# Mutating a minibinder against a Sphingomonas STAS/SEC14 protein

The target is a STAS/SEC14 domain-containing protein from Sphingomonas.

Target sequence: MPSAHIIEDSAFTIHLSAQDRFVEIRMRGFWDATTMRRFDRTLRRELPWLPQRGCPIGQQVTLFDLLDFPVQNQETLAALGAMAADPSIGSRRIAVLVGSTLLKQQARRTAPGYGLFGDRESAMAWLTEAIAA

Starting binder sequence: SVLEIMTAVTLDLMKLVEAHANEEVRKEFAEVFGDGAEAAAATGELSPEEEAFLEKLLRKSPDLYAKYQDFKANSPELWRLFKENLTTLLILAQ

A model of the two together, with the target as the first chain:
Amino acid sequence: MPSAHIIEDSAFTIHLSAQDRFVEIRMRGFWDATTMRRFDRTLRRELPWLPQRGCPIGQQVTLFDLLDFPVQNQETLAALGAMAADPSIGSRRIAVLVGSTLLKQQARRTAPGYGLFGDRESAMAWLTEAIAA
Amino acid sequence: SVLEIMTAVTLDLMKLVEAHANEEVRKEFAEVFGDGAEAAAATGELSPEEEAFLEKLLRKSPDLYAKYQDFKANSPELWRLFKENLTTLLILAQ
Repeated sequence: MPSAHIIEDSAFTIHLSAQDRFVEIRMRGFWDATTMRRFDRTLRRELPWLPQRGCPIGQQVTLFDLLDFPVQNQETLAALGAMAADPSIGSRRIAVLVGSTLLKQQARRTAPGYGLFGDRESAMAWLTEAIAA
Repeated sequence: SVLEIMTAVTLDLMKLVEAHANEEVRKEFAEVFGDGAEAAAATGELSPEEEAFLEKLLRKSPDLYAKYQDFKANSPELWRLFKENLTTLLILAQ
């Protein structure tokens, strides 16, 4: 049984770990509507791998790695915001890695409940604090 | 591809805005676009005054200015996306 489940796409990578109750999603490049729909479909299809291995959806923590994800158009941001608001695919806590002030503003407008961090170690410390609680 | 071109262009536009959207530029953006900024960002449909503002800012980067003029002449889809993304960045910079 693999300890991790990894989905590779040209625009994103999804890494699921049931043992660690942890999801890492890397997003990259400028997205069109087709890419946005493929991400939504892929995440919803693959997330059940977690409860199948003892991590109910909602008990995992999630890191979004957006270091290679530039500003997106309004349609894509609206769709990402809708996913962020959907409890059926929700996480217990979500951290976002962003490299610039402009991208922090984009993330705040899209998903105002997420932790924003400039470095992975700070994000992971915050996410693991949530697991202990 | 359109996605690859816009990825590279948008990263460069982020650098342009970070380097050159100072307080005076942000004030002028607010004056020129006013309440219409969100609609312009959503559609890429800009008034002549709004387009002139973007072109003035783009002259700070010869490479971006050249790409803008090429898209304007040769690729309506890339031209529209360019305007949408630059306007969005200027909104975020406020």

All structures and outcomes here are computed predictions, and none has been tested by experiment.

## Design 1

Problem: Does L to N at position 3, in the starting binder's first helix, leave predicted binding intact?

Solution: Yes, essentially untouched. Leucine rests against target F30 and D32. Asparagine keeps D32 and trades F30 for a hydrogen bond to target T35, while binder N85 also loses touch with F30. The polar gain may offset the lost packing. The starting binder remains the current lead.

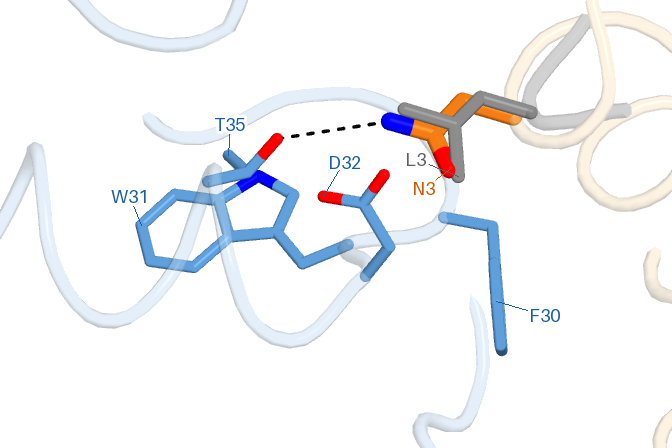
L to N at position 3, with the old side chain gray, the new one orange, and target F30, W31, D32 and T35 blue. The close-ups each come from a single predicted structure, whose polar contacts are dashed; some don't hold up in repeat predictions, and the text doesn't count them.

## Design 2

Problem: Rate T to L at position 10, in helix 1, for predicted binding: helps, hurts, or neutral?

Solution: Hurts, and badly. Threonine fits against target P70 and V71. With leucine, the binder cannot be placed reliably on the target, so its contacts are unknown. A larger side chain may simply have too little room against this loop. T10 stays.

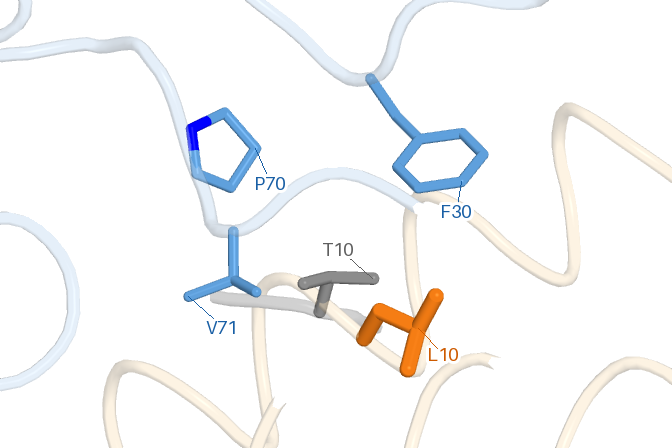
T to L at position 10, with target F30, P70 and V71.

## Design 3

Problem: Would you expect M to I at position 14, in helix 1, to loosen this binder's hold on the target?

Solution: No, it is predicted to tighten it. Both side chains touch target P70 and L103, but binder N85 and T88 now also meet target V71. The shorter, branched isoleucine may let helix 6 settle closer to that loop. This design becomes the current lead.

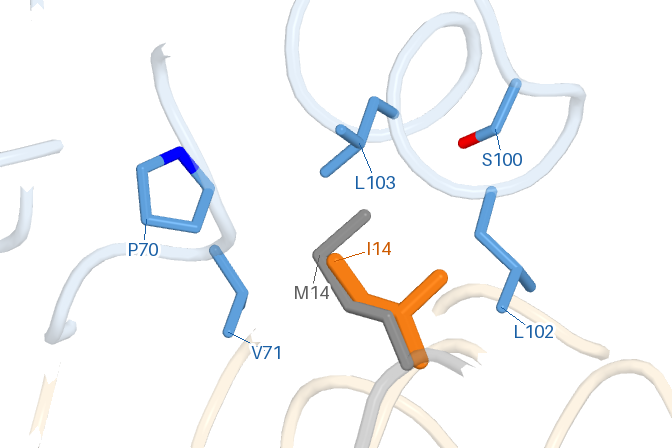
M to I at position 14, with target P70, V71, L102 and L103.

## Design 4

Problem: Characterise the predicted binding outcome of L to F at position 11, in helix 1.

Solution: Improved binding. Leucine only grazes target P70, whereas phenylalanine lies against both D68 and P70. Aromatic rings often pack well against proline, which probably helps here. Elsewhere, binder E38 gains a hydrogen bond to target Q74. F11 joins I14 in the current lead.

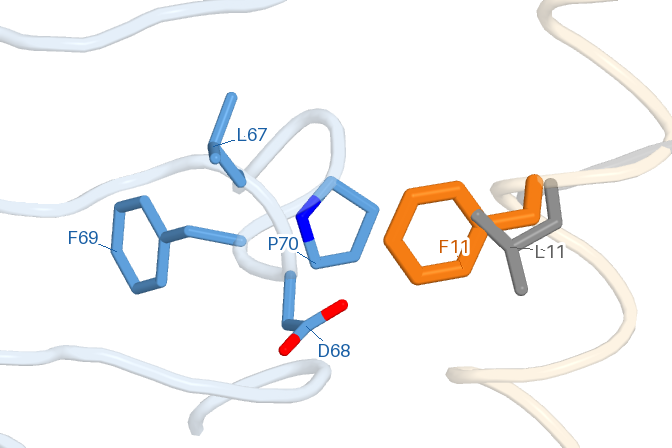
L to F at position 11, with target D68, F69 and P70.

## Design 5

Problem: Consider A to Q at position 42, in helix 3, together with A to Y at position 93, in helix 6. Do they raise, lower, or preserve binding to the target?

Solution: They lower predicted binding. Each alanine hardly reaches the target. Q42 now presses against target Q74 and Y93 against target L102, but binder E38 loses its hydrogen bond to Q74. The added bulk may disturb the existing fit, though either mutation could be responsible. Neither is kept.

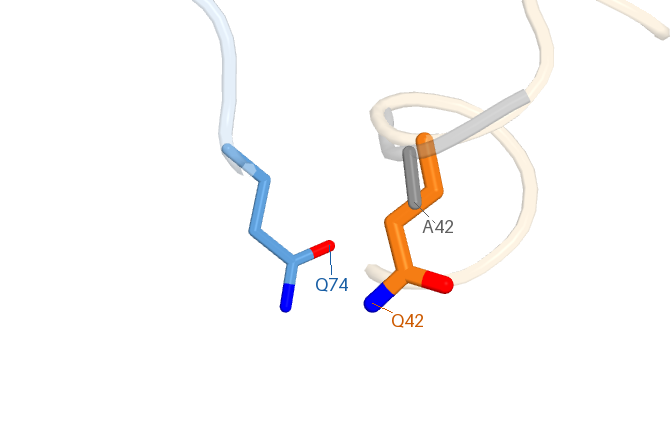
A to Q at position 42, with target Q74.

## Design 6

Problem: Do I to E at position 14, in helix 1, and N to Q at position 85, in helix 6, together leave binding intact?

Solution: Yes, and they are predicted to improve it. Position 14 gives up packing against target P70 and L103 to touch V71 and hydrogen-bond to its backbone. Position 85 keeps target F30 and exchanges its packing against V71 for a hydrogen bond to that same residue's backbone. Binder L92 gains contact with V71 as binder T88 loses it.

Loops often leave backbone groups free for long polar side chains to reach, which may explain the gain, although neither mutation can be credited alone. Both enter the current lead.

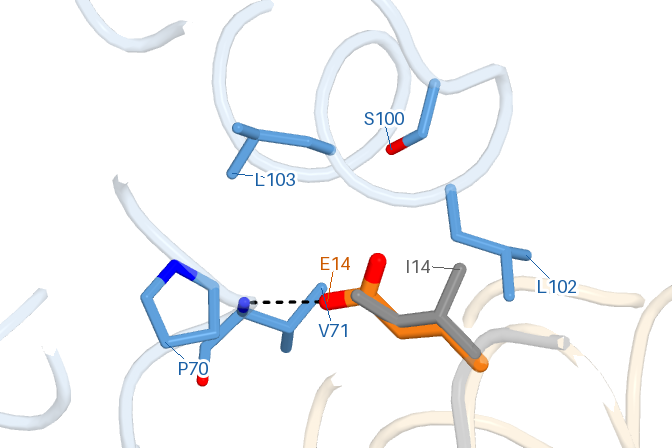
I to E at position 14, with target P70, V71, L102 and L103.

## Design 7

Problem: Rate T to S at position 7, in helix 1, for modelled binding: helps, hurts, or neutral?

Solution: Neutral. Both residues sit against target G29 and hydrogen-bond to the backbone of target F30. Serine retains the hydroxyl, so threonine's extra methyl group appears to add little. The current lead keeps T7.

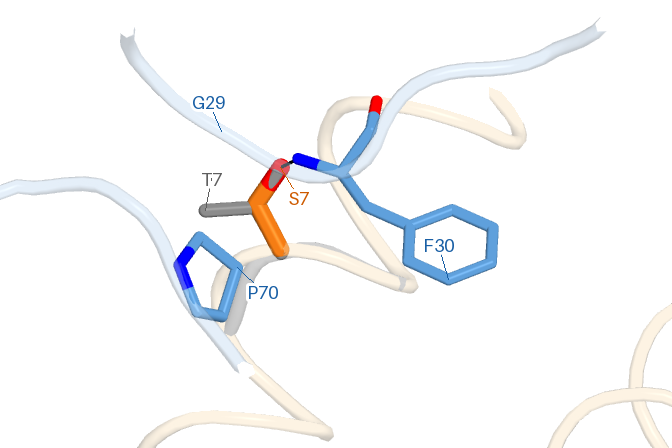
T to S at position 7, with target G29, F30 and P70.

## Design 8

Problem: Would you expect L to I at position 3, in helix 1, with L to Y at position 89, in helix 6, to loosen the binder's hold?

Solution: Yes, the predicted hold loosens greatly. I3 keeps target D32 but loses F30. Y89 retains leucine's contacts with target V71 and L102 and adds a hydrogen bond to the V71 backbone. However, binder T10 and E14 both lose contact with V71, including the hydrogen bond from E14. The bulky tyrosine may displace them, but its effect is not separated from that of I3. Both mutations are dropped.

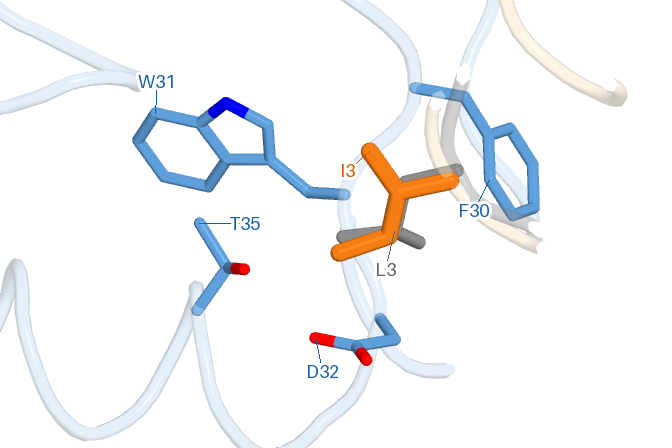
L to I at position 3, with target F30, W31, D32 and T35.

## Design 9

Problem: Characterise the computed binding outcome of A to G at position 42, in helix 3, with Q to N at position 85, in helix 6.

Solution: Impaired binding. Glycine loses alanine's faint contact with target Q74. Asparagine, a carbon shorter than glutamine, loses the hydrogen bond to the target V71 backbone and only brushes F30, V71, Q72 and N73. Insufficient reach is a plausible cause, but glycine may also destabilise its helix. The current lead stands.

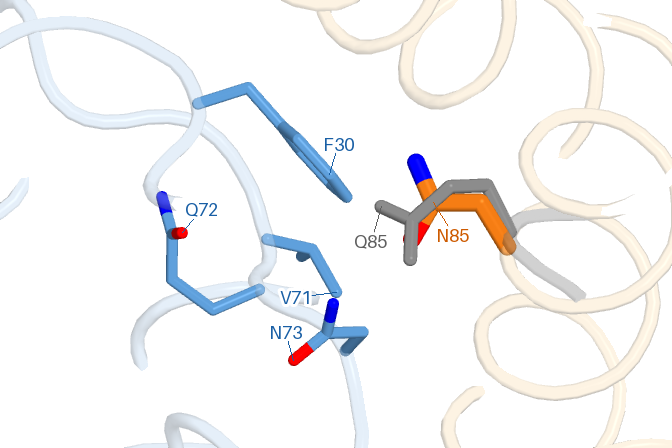
Q to N at position 85, with target F30, V71, Q72 and N73.

## Design 10

Problem: Consider E to K at position 14, in helix 1. Does it raise, lower, or preserve predicted binding?

Solution: Lowers it sharply. Glutamate touches target V71 and bonds to its backbone, while lysine merely skims target S100 and L102. A carboxylate can accept a hydrogen bond from a backbone NH and lysine's charged amine cannot, which may account for part of the loss. Closer contact between binder A42 and target Q74 does not compensate. E14 stays.

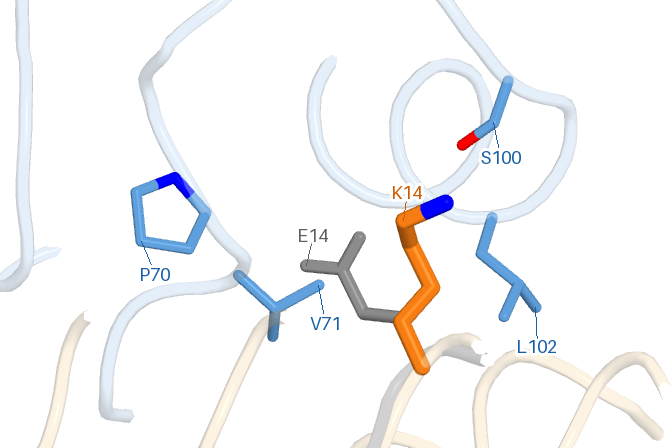
E to K at position 14, with target P70, V71, S100 and L102.

## Design 11

Problem: Do E to M at position 14 and E to D at position 18, both in helix 1, leave predicted binding intact?

Solution: Yes, essentially untouched. Methionine loses the backbone hydrogen bond to target V71 but nestles among P70, V71, L102 and L103. The shorter D18 scarcely reaches target S100 and L102, whereas E18 lies against L102. Hydrophobic packing at position 14 may substitute for the hydrogen bond, though the paired mutation leaves this uncertain. The current lead is unchanged.

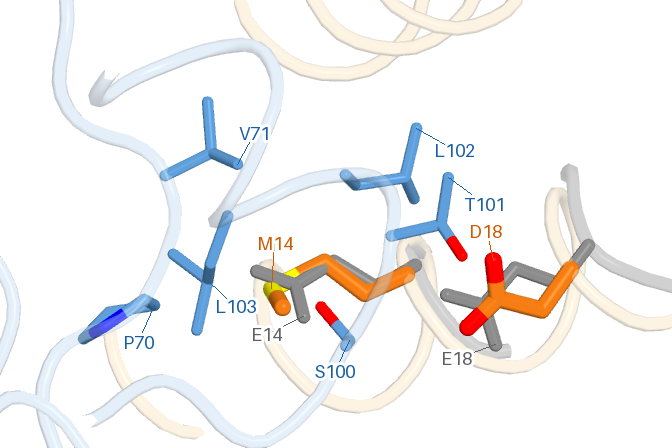
E to M at position 14 and E to D at position 18, with target P70, V71, S100, L102 and L103.

## Design 12

Problem: Rate L to R at position 92, in helix 6, for predicted binding: helps, hurts, or neutral?

Solution: Hurts severely. Leucine contacts target V71, L102 and Q106. Arginine keeps only Q106, to which it also hydrogen-bonds. Binder F11 loses target F69 and binder E18 loses target L102, although binder E14 gains target P70. A charged group probably suits this largely nonpolar patch poorly, even with a hydrogen bond available. L92 stays.

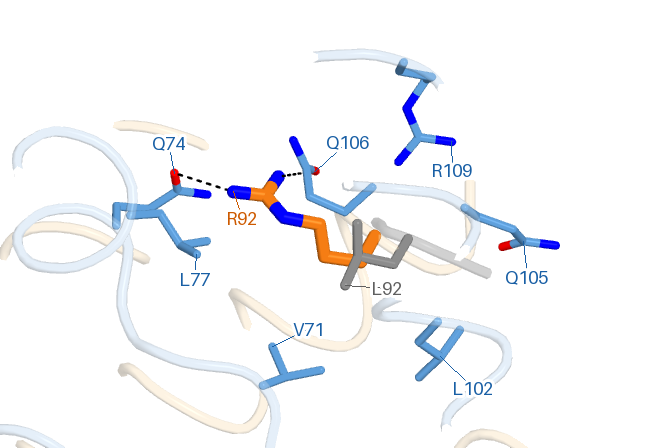
L to R at position 92, with target V71, L102, Q106 and R109.

## Design 13

Problem: Would you expect L to W at position 3, in helix 1, to loosen the binder's hold?

Solution: Yes, the modelled hold loosens. Tryptophan touches target F30 and D32 just as leucine does, so the contacts do not explain the decline. The current lead keeps L3.

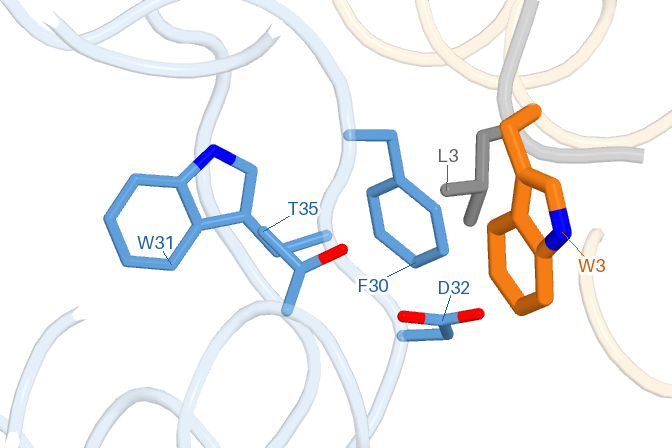
L to W at position 3, with target F30, W31, D32 and T35.

## Design 14

Problem: Characterise the predicted binding outcome of W to F at position 79, in helix 6.

Solution: Unchanged binding. Neither residue makes lasting contact with the target, and the smaller aromatic ring presumably serves much the same role within the binder. The mutation is not carried forward.

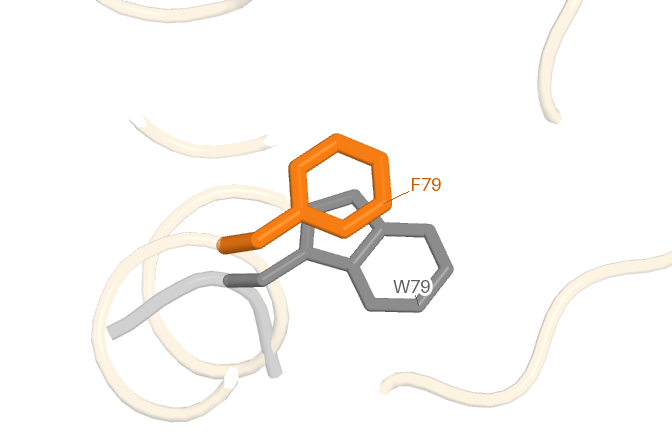
W to F at position 79, with no target residue near enough to show.

## Design 15

Problem: Consider E to A at position 18, in helix 1. Does it raise, lower, or preserve computed binding?

Solution: Preserves it. Glutamate leans on target L102, while alanine has no consistent partner. That contact therefore seems dispensable, perhaps because binder L89 and L92 also cover L102. E18 remains in the current lead.

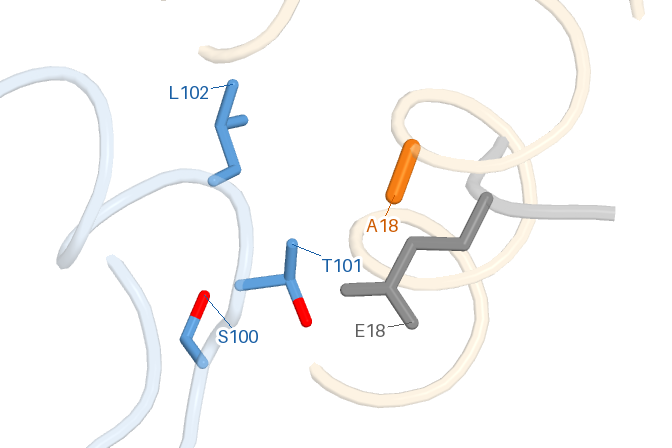
E to A at position 18, with target S100, T101 and L102.

## Design 16

Problem: Does L to K at position 92, in helix 6, leave binding intact?

Solution: No, it greatly impairs predicted binding. Lysine keeps target V71 but loses L102 and Q106. As with arginine, a long, positively charged side chain gives up the contact with L102, suggesting that leucine's compact hydrophobic shape matters here. The mutation is dropped.

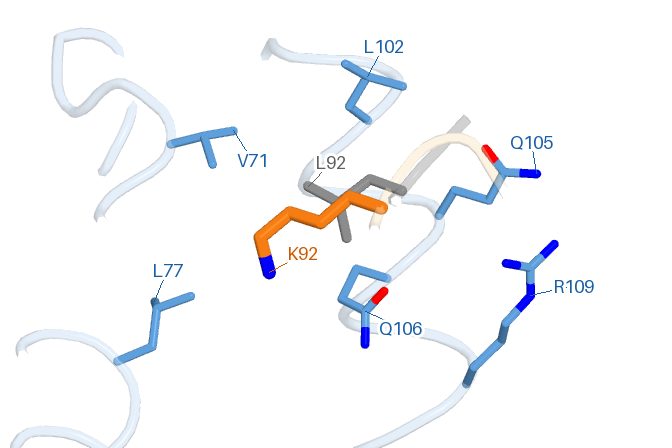
L to K at position 92, with target V71, L102, Q106 and R109.

## Design 17

Problem: Rate I to D at position 91, in helix 6, for predicted binding: helps, hurts, or neutral?

Solution: Neutral. Isoleucine has no stable contact with the target. Aspartate forms a salt bridge with target R109 and hydrogen-bonds to it through its own backbone. The cost of stripping water from these charged groups may cancel the benefit of pairing them. I91 stays.

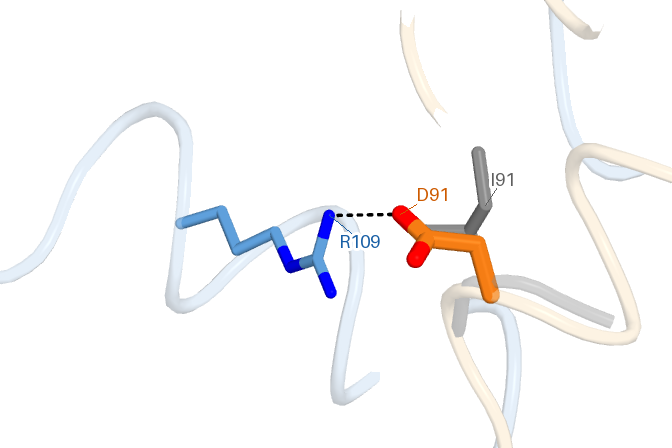
I to D at position 91, with target R109.

## Design 18

Problem: Would you expect E to K at position 18, in helix 1, with I to L at position 91, in helix 6, to loosen the binder's hold?

Solution: No, the predicted hold is about the same. K18 loses glutamate's contact with target L102, and L91 just brushes target R109, where isoleucine makes no lasting contact. Both positions appear peripheral, consistent with their earlier tolerance of change. Neither mutation is kept.

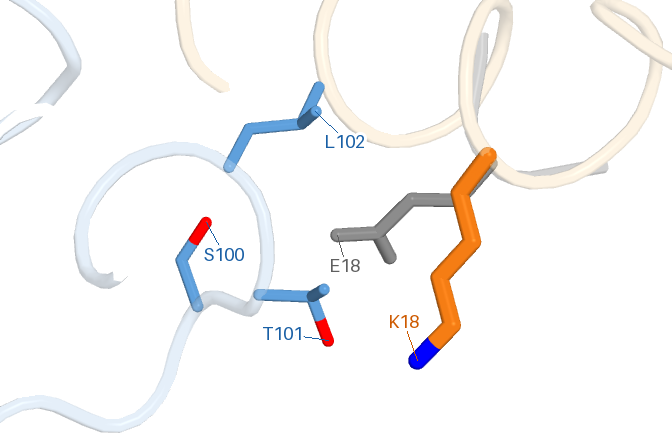
E to K at position 18, with target S100, T101 and L102.

## The final binder

Design 6 is the best overall and is predicted to bind far better than the starting binder. Relative to the start, it carries L to F at position 11, M to E at position 14 (by way of isoleucine), and N to Q at position 85. Its interface is modelled with confidence.

Final binder sequence: SVLEIMTAVTFDLEKLVEAHANEEVRKEFAEVFGDGAEAAAATGELSPEEEAFLEKLLRKSPDLYAKYQDFKANSPELWRLFKEQLTTLLILAQ

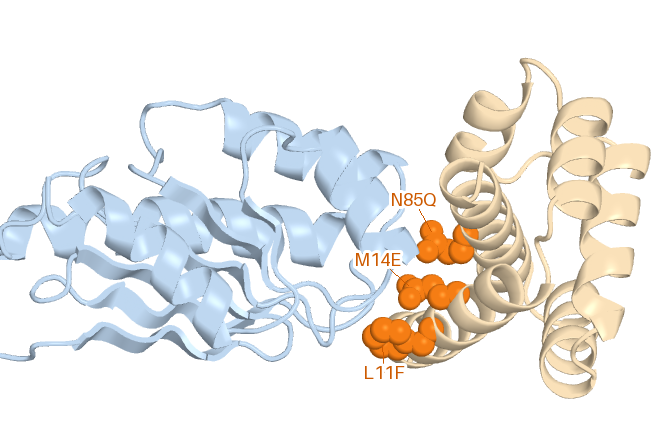
The whole final complex, with the target pale blue, the binder pale orange, and side chains that differ from the start as orange spheres.

## What this target wants from a binder

The predictions favor a binder whose helices 1 and 6 converge on the target loop around P70 and V71, flanked by contacts with target F30 and L102.

On binder helix 1, they favor a small hydroxyl-bearing residue at position 7 for the target F30 backbone, threonine over leucine at position 10, and an aromatic ring at position 11 against target D68, F69 and P70. Position 14 suits a glutamate that reaches the target V71 backbone, though hydrophobic packing appears to be an alternative. On helix 6, the favored arrangement has glutamine at position 85 bonding to that same backbone, with leucines at 89 and 92 covering target V71 and L102. The evidence for positions 85 and 89 comes only from paired mutations.

The predictions argue against lysine at binder position 14, lysine or arginine at 92, and tryptophan at 3. Less certainly, they disfavor tyrosine at 89 and added bulk at 42 and 93 together. Positions 18, 79 and 91 tolerate the substitutions tried without gaining from them. A new hydrogen bond or salt bridge does not guarantee better predicted binding, especially when it comes at the expense of the fit around target V71 and L102.